Scientist: The target is an ArsR family transcriptional regulator from a Hadesarchaea archaeon, with this sequence: MEFPEMLEEEEEEEEEDWLTIARLEVLEYLLRRYGNLRAKDLAQILGCKPATIQPLLKRLEGCGRARCLKVGRSVIWSLNEPLSETIYY

The starting binder is: SIDEAIDEALEKFKDYPPEIRKKAEDLLNKLRKVRNKEKVLSIIKTLDGLDPEIAIKVLKVLMKILENN

Structure prediction before any mutation:
Amino acid sequence: MEFPEMLEEEEEEEEEDWLTIARLEVLEYLLRRYGNLRAKDLAQILGCKPATIQPLLKRLEGCGRARCLKVGRSVIWSLNEPLSETIYY
Amino acid sequence: SIDEAIDEALEKFKDYPPEIRKKAEDLLNKLRKVRNKEKVLSIIKTLDGLDPEIAIKVLKVLMKILENN
Repeated sequence: MEFPEMLEEEEEEEEEDWLTIARLEVLEYLLRRYGNLRAKDLAQILGCKPATIQPLLKRLEGCGRARCLKVGRSVIWSLNEPLSETIYY
Repeated sequence: SIDEAIDEALEKFKDYPPEIRKKAEDLLNKLRKVRNKEKVLSIIKTLDGLDPEIAIKVLKVLMKILENN
């Protein structure tokens, strides 16, 4: 037991990575609400480092929720089209 | 700490109209109890009905909670 207990490690054994899943939902919301954004834009909005955001964006891409496009020197992230239920609003 | 971040955010909403402030306070107080993804998803779904300025402030607090847990 490395941690002094007080800081719960959040070792929820049910669906590990719930913290990561929650962060993905936050990023997806921002892309849905505000459109095309760079990783640094998301980081600035959320008060995080871009290095924290990049792996999360790659996970969204890997599960088909987001895509990136290189526009000039910038990599722009956007939402893939919704699967069907929520369109826009 | 998480509670400090929430209290800080609550203070920022005190100058807002009462109906907006109440919605933001309800969401921020829900953040005190976030322990799993289902609570996070519930909060995010509620954000869809809010002013973008309010939603962003709540999301900043949520991300701080997720980083510290």

Colleague: All structures and effects here are a model's predictions, likely but not verified by measurement.

Scientist: Does L to Q at binder position 50 compromise recognition of the target?

Colleague: Yes, predicted recognition is severely compromised. The binder's loop residue L50 makes a backbone hydrogen bond to the target's R33, and with glutamine the model cannot place the binder reliably. Glutamine has the same backbone, so perhaps the leucine side chain holds the loop in shape.

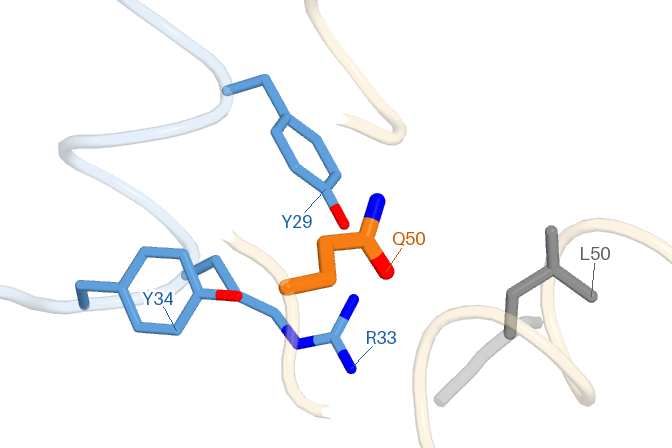
L to Q at position 50, overlaid on the earlier pose near target Y29, R33 and Y34, with the old side chain gray, the new one orange and target residues blue. Here and below, any dashes link polar atoms that lie close in one sampled model; the text counts only contacts that most of the models share.

Scientist: What's the binding outcome of D to Y at position 48?

Colleague: A large predicted reduction. D48, in the same loop, forms a salt bridge with the target's R32, while the tyrosine candidate has no dependable pose. The mutation removes a negative charge and adds a bulky ring, and either could be responsible.

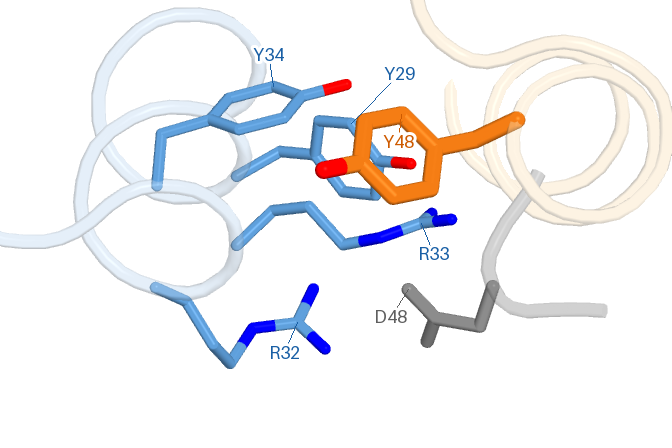
D to Y at position 48, overlaid on the earlier pose near target Y29, R32 and R33.

Scientist: Would you label V to K at position 40 a gain, a loss or neutral?

Colleague: A large loss in predicted binding. V40, on the binder's third helix, rests against the target's A22, and with lysine the docking becomes uncertain. A long, charged side chain probably fits poorly against that small nonpolar residue.

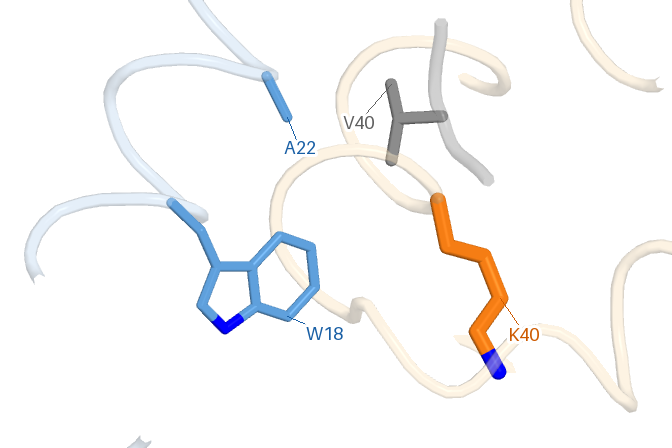
V to K at position 40, overlaid on the earlier pose near target W18 and A22.

Scientist: Does V to I at position 40 compromise recognition?

Colleague: Yes, predicted recognition is compromised, though less than with lysine. Again no reliable pose emerges. Isoleucine is nonpolar like valine and only one carbon larger, which suggests that space beside the target's A22 is tight.

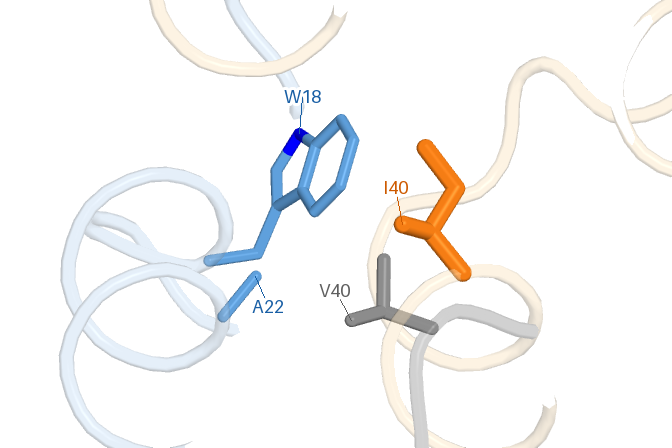
V to I at position 40, overlaid on the earlier pose near target W18 and A22.

Scientist: What happens to binding with K to R at position 60?

Colleague: A predicted improvement. K60, on the fourth helix, lies against the target's I45 and L46. Arginine keeps that packing and adds hydrogen bonds to the backbone of target Q44 and I45, although the binder's L62 loses touch with target V26. Its broad guanidinium group probably suits the carbonyls exposed at the end of that target helix. This candidate becomes the incumbent, the design to beat.

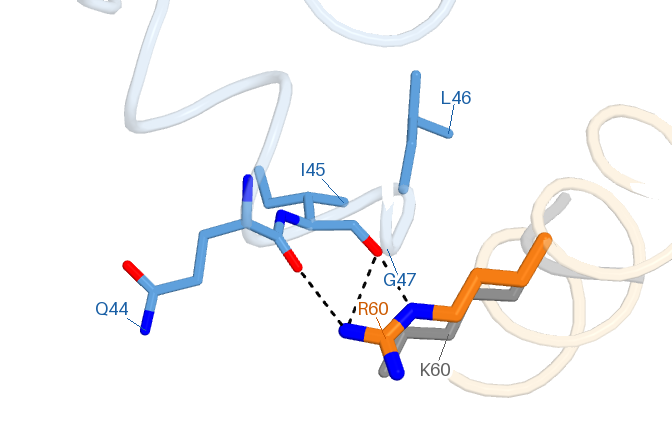
K to R at position 60, with target Q44, I45 and L46.

Scientist: Gain, loss or neutral for R to S at position 35?

Colleague: A large predicted loss. In the incumbent, the loop residue R35 makes a backbone hydrogen bond to the target's W18. With serine, the model finds no convincing arrangement. Serine could make the same backbone bond, so the contacts leave this unexplained.

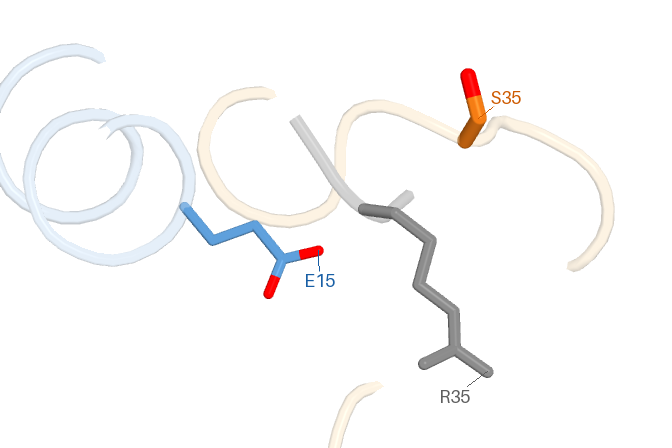
R to S at position 35, overlaid on the earlier pose near target E15.

Scientist: Does M to E at position 63 compromise recognition?

Colleague: Yes, the model predicts a severe setback. M63, on the fourth helix, nestles among the target's R23, V26, L46 and C48, and the glutamate candidate has no trustworthy pose. Even with R23 nearby, burying a charge in this largely nonpolar pocket is probably too costly.

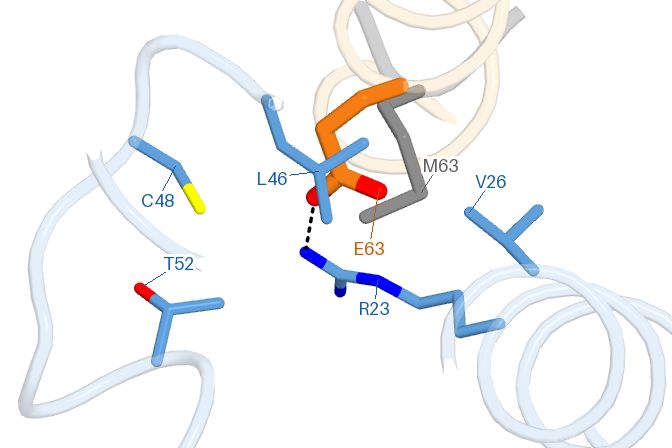
M to E at position 63, with target R23, V26, L46 and C48.

Scientist: What's the binding outcome of A to E at position 55?

Colleague: An improvement, as modelled. A55, on the fourth helix, only grazes the target's Y29. Glutamate reaches further, hydrogen bonding to target Y29 and Y34, forming a salt bridge with R33 and packing against them all. Tyrosine hydroxyls and an arginine are natural partners for a carboxylate. That apparently outweighs the contacts lost between binder R35 and V40 and target W18, and between binder L47 and target Y29. The mutation joins R60 in the incumbent.

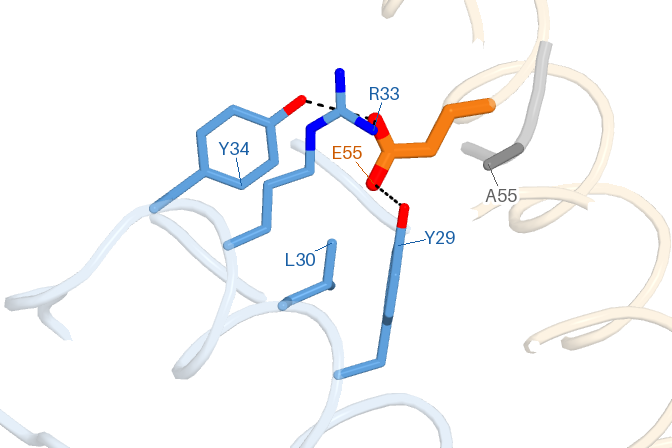
A to E at position 55, with target Y29, R33 and Y34.

Scientist: How would you label P to R at position 52?

Colleague: A predicted gain. P52, near the start of the fourth helix, only brushes the target's R33 and Y34. Arginine packs against Y34, though it also brings a positive charge close to R33. Contact with the aromatic ring may outweigh that repulsion, which the binder's nearby E55 could soften. R52 is carried forward.

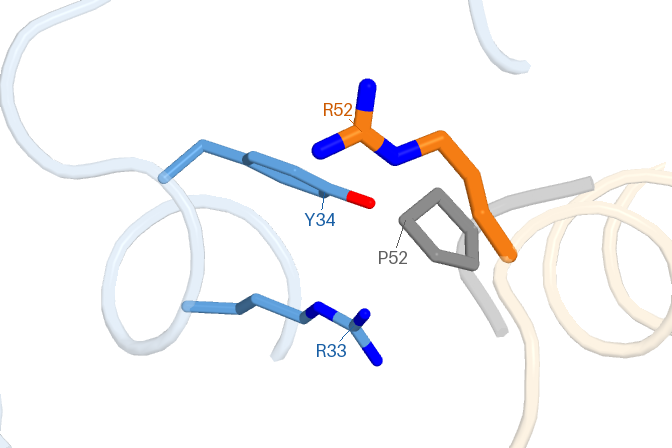
P to R at position 52, with target R33 and Y34.

Scientist: Do V to W at position 34 and L to K at position 41 together compromise recognition?

Colleague: Yes, predicted recognition falls sharply. The loop residue V34 sits against the target's W18, and L41, on the third helix, against its E25. The candidate cannot be docked with confidence. Tryptophan might crowd W18, or lysine might fit badly despite E25's opposite charge, but the effects cannot be separated.

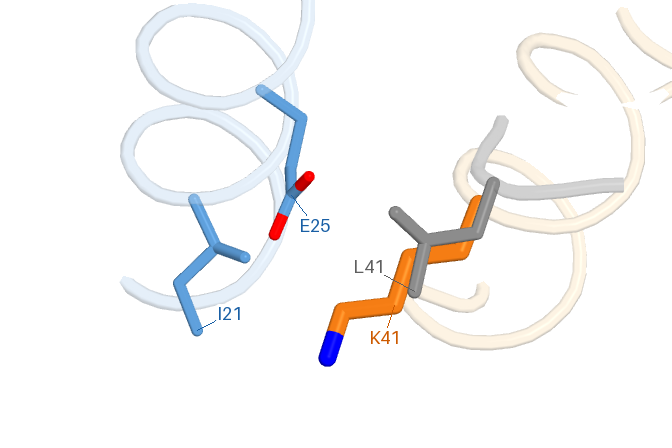
L to K at position 41, with target I21 and E25.

Scientist: What comes of E to Y at position 38 with L to I at position 66?

Colleague: A large reduction in predicted binding. E38, on the third helix, has no lasting contact with the target, whereas L66, on the fourth, packs against target W18, A22 and R23. No reliable pose remains. Isoleucine branches closer to the backbone and may spoil that fit, but the tyrosine could also be responsible.

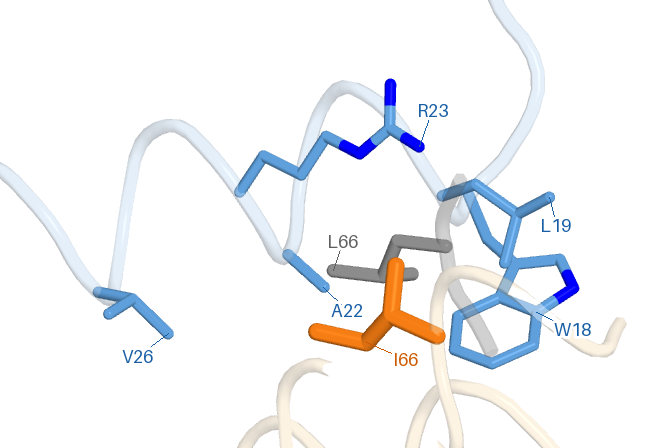
L to I at position 66, with target W18, A22 and R23.

Scientist: Is L to N at position 41 a gain, a loss or neutral?

Colleague: Neutral in the prediction. Leucine's packing against the target's E25 gives way to a hydrogen bond from asparagine to the same residue. That looks like an even trade, so this position need not be hydrophobic. The incumbent keeps L41.

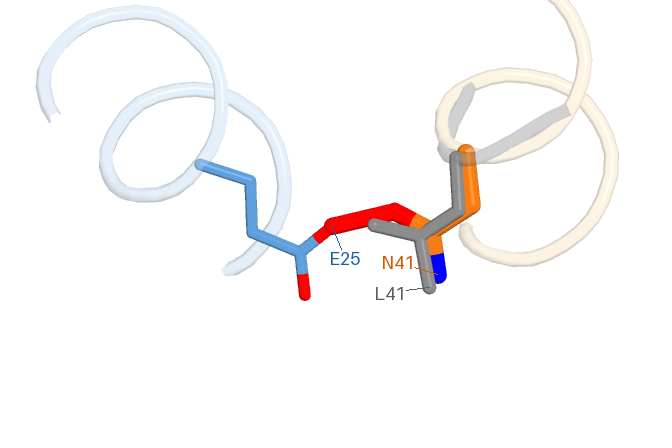
L to N at position 41, with target E25.

Scientist: Do V to A at position 40 and N to Q at position 69 compromise recognition?

Colleague: No, predicted recognition improves. Where valine packs on the target's A22, alanine only skims W18 and A22. At the binder's C-terminus, glutamine lies against target L19, as asparagine does. Relief of crowding would fit the results for isoleucine and lysine at position 40, but the longer glutamine may help, and neither mutation can be credited alone. Both enter the incumbent.

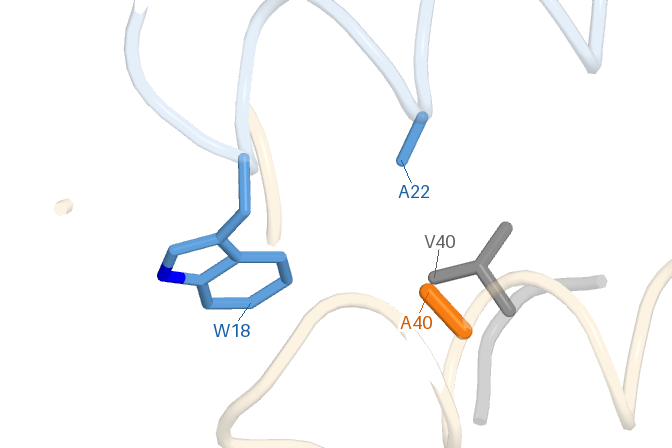
V to A at position 40, with target W18 and A22.

Scientist: What's the binding outcome of D to G at position 48?

Colleague: No meaningful shift is predicted. In this incumbent, D48 no longer bridges to the target's R32 and merely grazes Y29, as does glycine. The charge seems dispensable here, hinting that tyrosine's trouble is bulk, although that result comes from a different background. D48 stays.

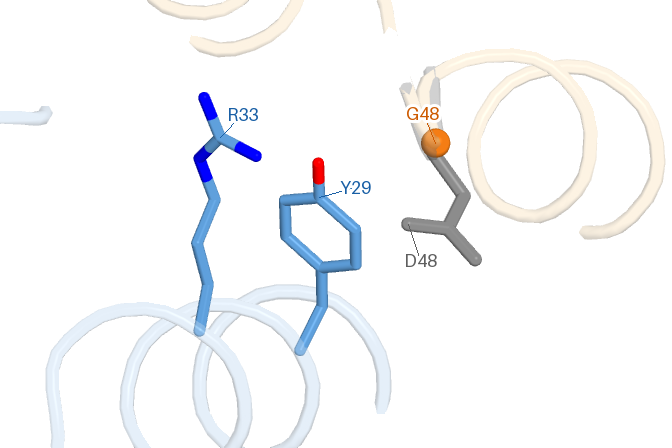
D to G at position 48, with target Y29 and R33.

Scientist: How would you label D to N at position 3 together with R to S at position 35?

Colleague: Neutral for predicted binding, so neither is kept. Position 3, on the first helix, makes no lasting target contact with either residue. At position 35, arginine and serine both touch the target's W18 only lightly. The same serine is very damaging in the earlier design. Perhaps the strengthened interface depends less on this loop, though a contribution from the binder's N3 cannot be excluded.

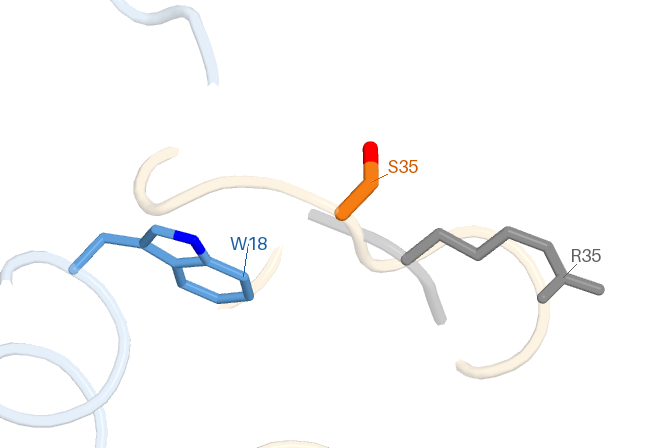
R to S at position 35, with target W18.

Scientist: Does L to F at position 59 compromise recognition?

Colleague: Yes, and heavily, according to the model. L59, in the middle of the fourth helix, fits against the target's V26, Y29 and L30. Phenylalanine leaves the binder without a credible pose. It is also hydrophobic, so the likely problem is a rigid ring too large for the space.

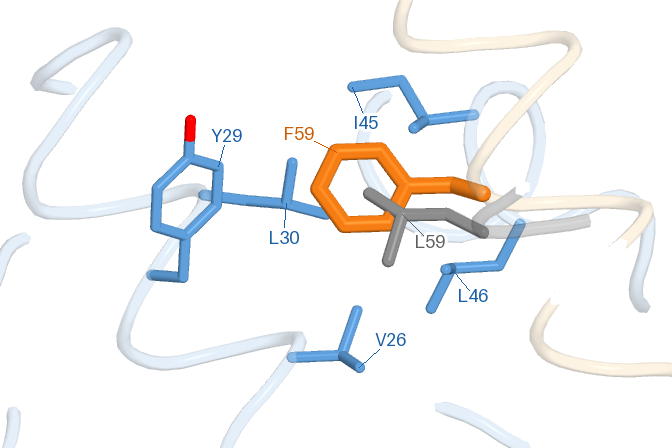
L to F at position 59, with target V26, Y29 and L30.

Scientist: What does N to S at position 36 do to binding?

Colleague: Little, as predicted. Either small polar residue at this loop position makes only glancing contact with the target's W18. A hydrogen bond between the binder's R52 and target Y34 disappears, without evident cost. The incumbent is unchanged.

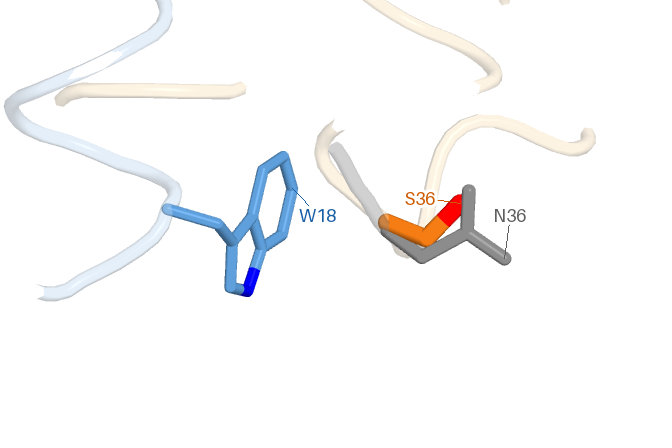
N to S at position 36, with target W18.

Scientist: Gain, loss or neutral for K to R at position 45?

Colleague: Neutral, by prediction. Neither residue at this third-helix position keeps contact with the target. Unlike at position 60, arginine seems to find no partner for its extra hydrogen-bond donors. K45 stays.

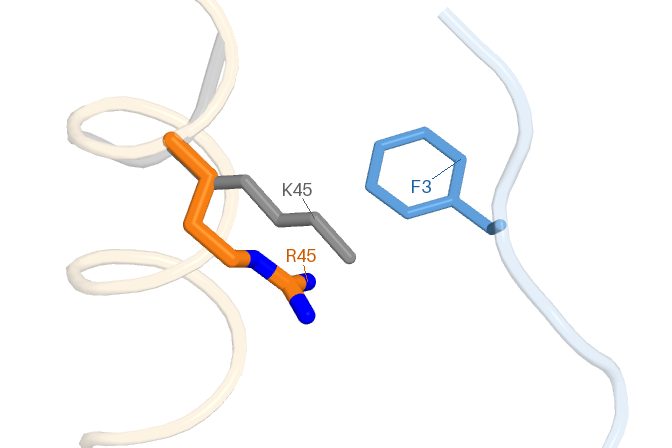
K to R at position 45, with the old binder overlaid on the new pose and target F3 drawn.

Scientist: Which design is best overall?

Colleague: The incumbent, carrying A40, R52, E55, R60 and Q69. It has a confidently modelled interface and is predicted to bind far better than the start. Its sequence is: SIDEAIDEALEKFKDYPPEIRKKAEDLLNKLRKVRNKEKALSIIKTLDGLDREIEIKVLRVLMKILENQ

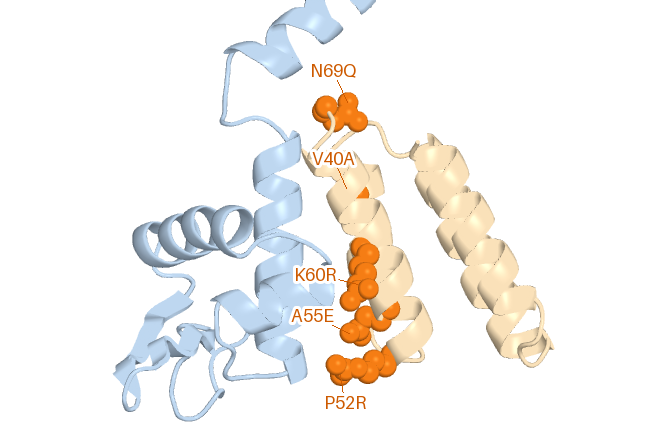
The whole final complex, with the target pale blue, the binder pale orange and side chains that differ from the start as orange spheres.

Scientist: So what does this target want from a binder?

Colleague: The predictions favor a snug nonpolar core with polar contacts around it. On the binder's fourth helix, L59, M63 and L66 cover the target's surface around A22, R23, V26, L30 and L46. Binder I44 and L47 pack on target Y29, while V34 and K37 meet its W18.

At the edges, they favor glutamate at binder position 55 for the target's Y29, R33 and Y34, arginine at 52 against Y34, and arginine at 60 for the backbone of Q44 and I45. Alanine at 40 is favored together with glutamine at 69, and position 41 accepts leucine or asparagine.

The changes they argue against are a side chain larger than valine at 40, an aromatic ring at 48 or 59, glutamine in place of L50, and a negative charge in place of M63.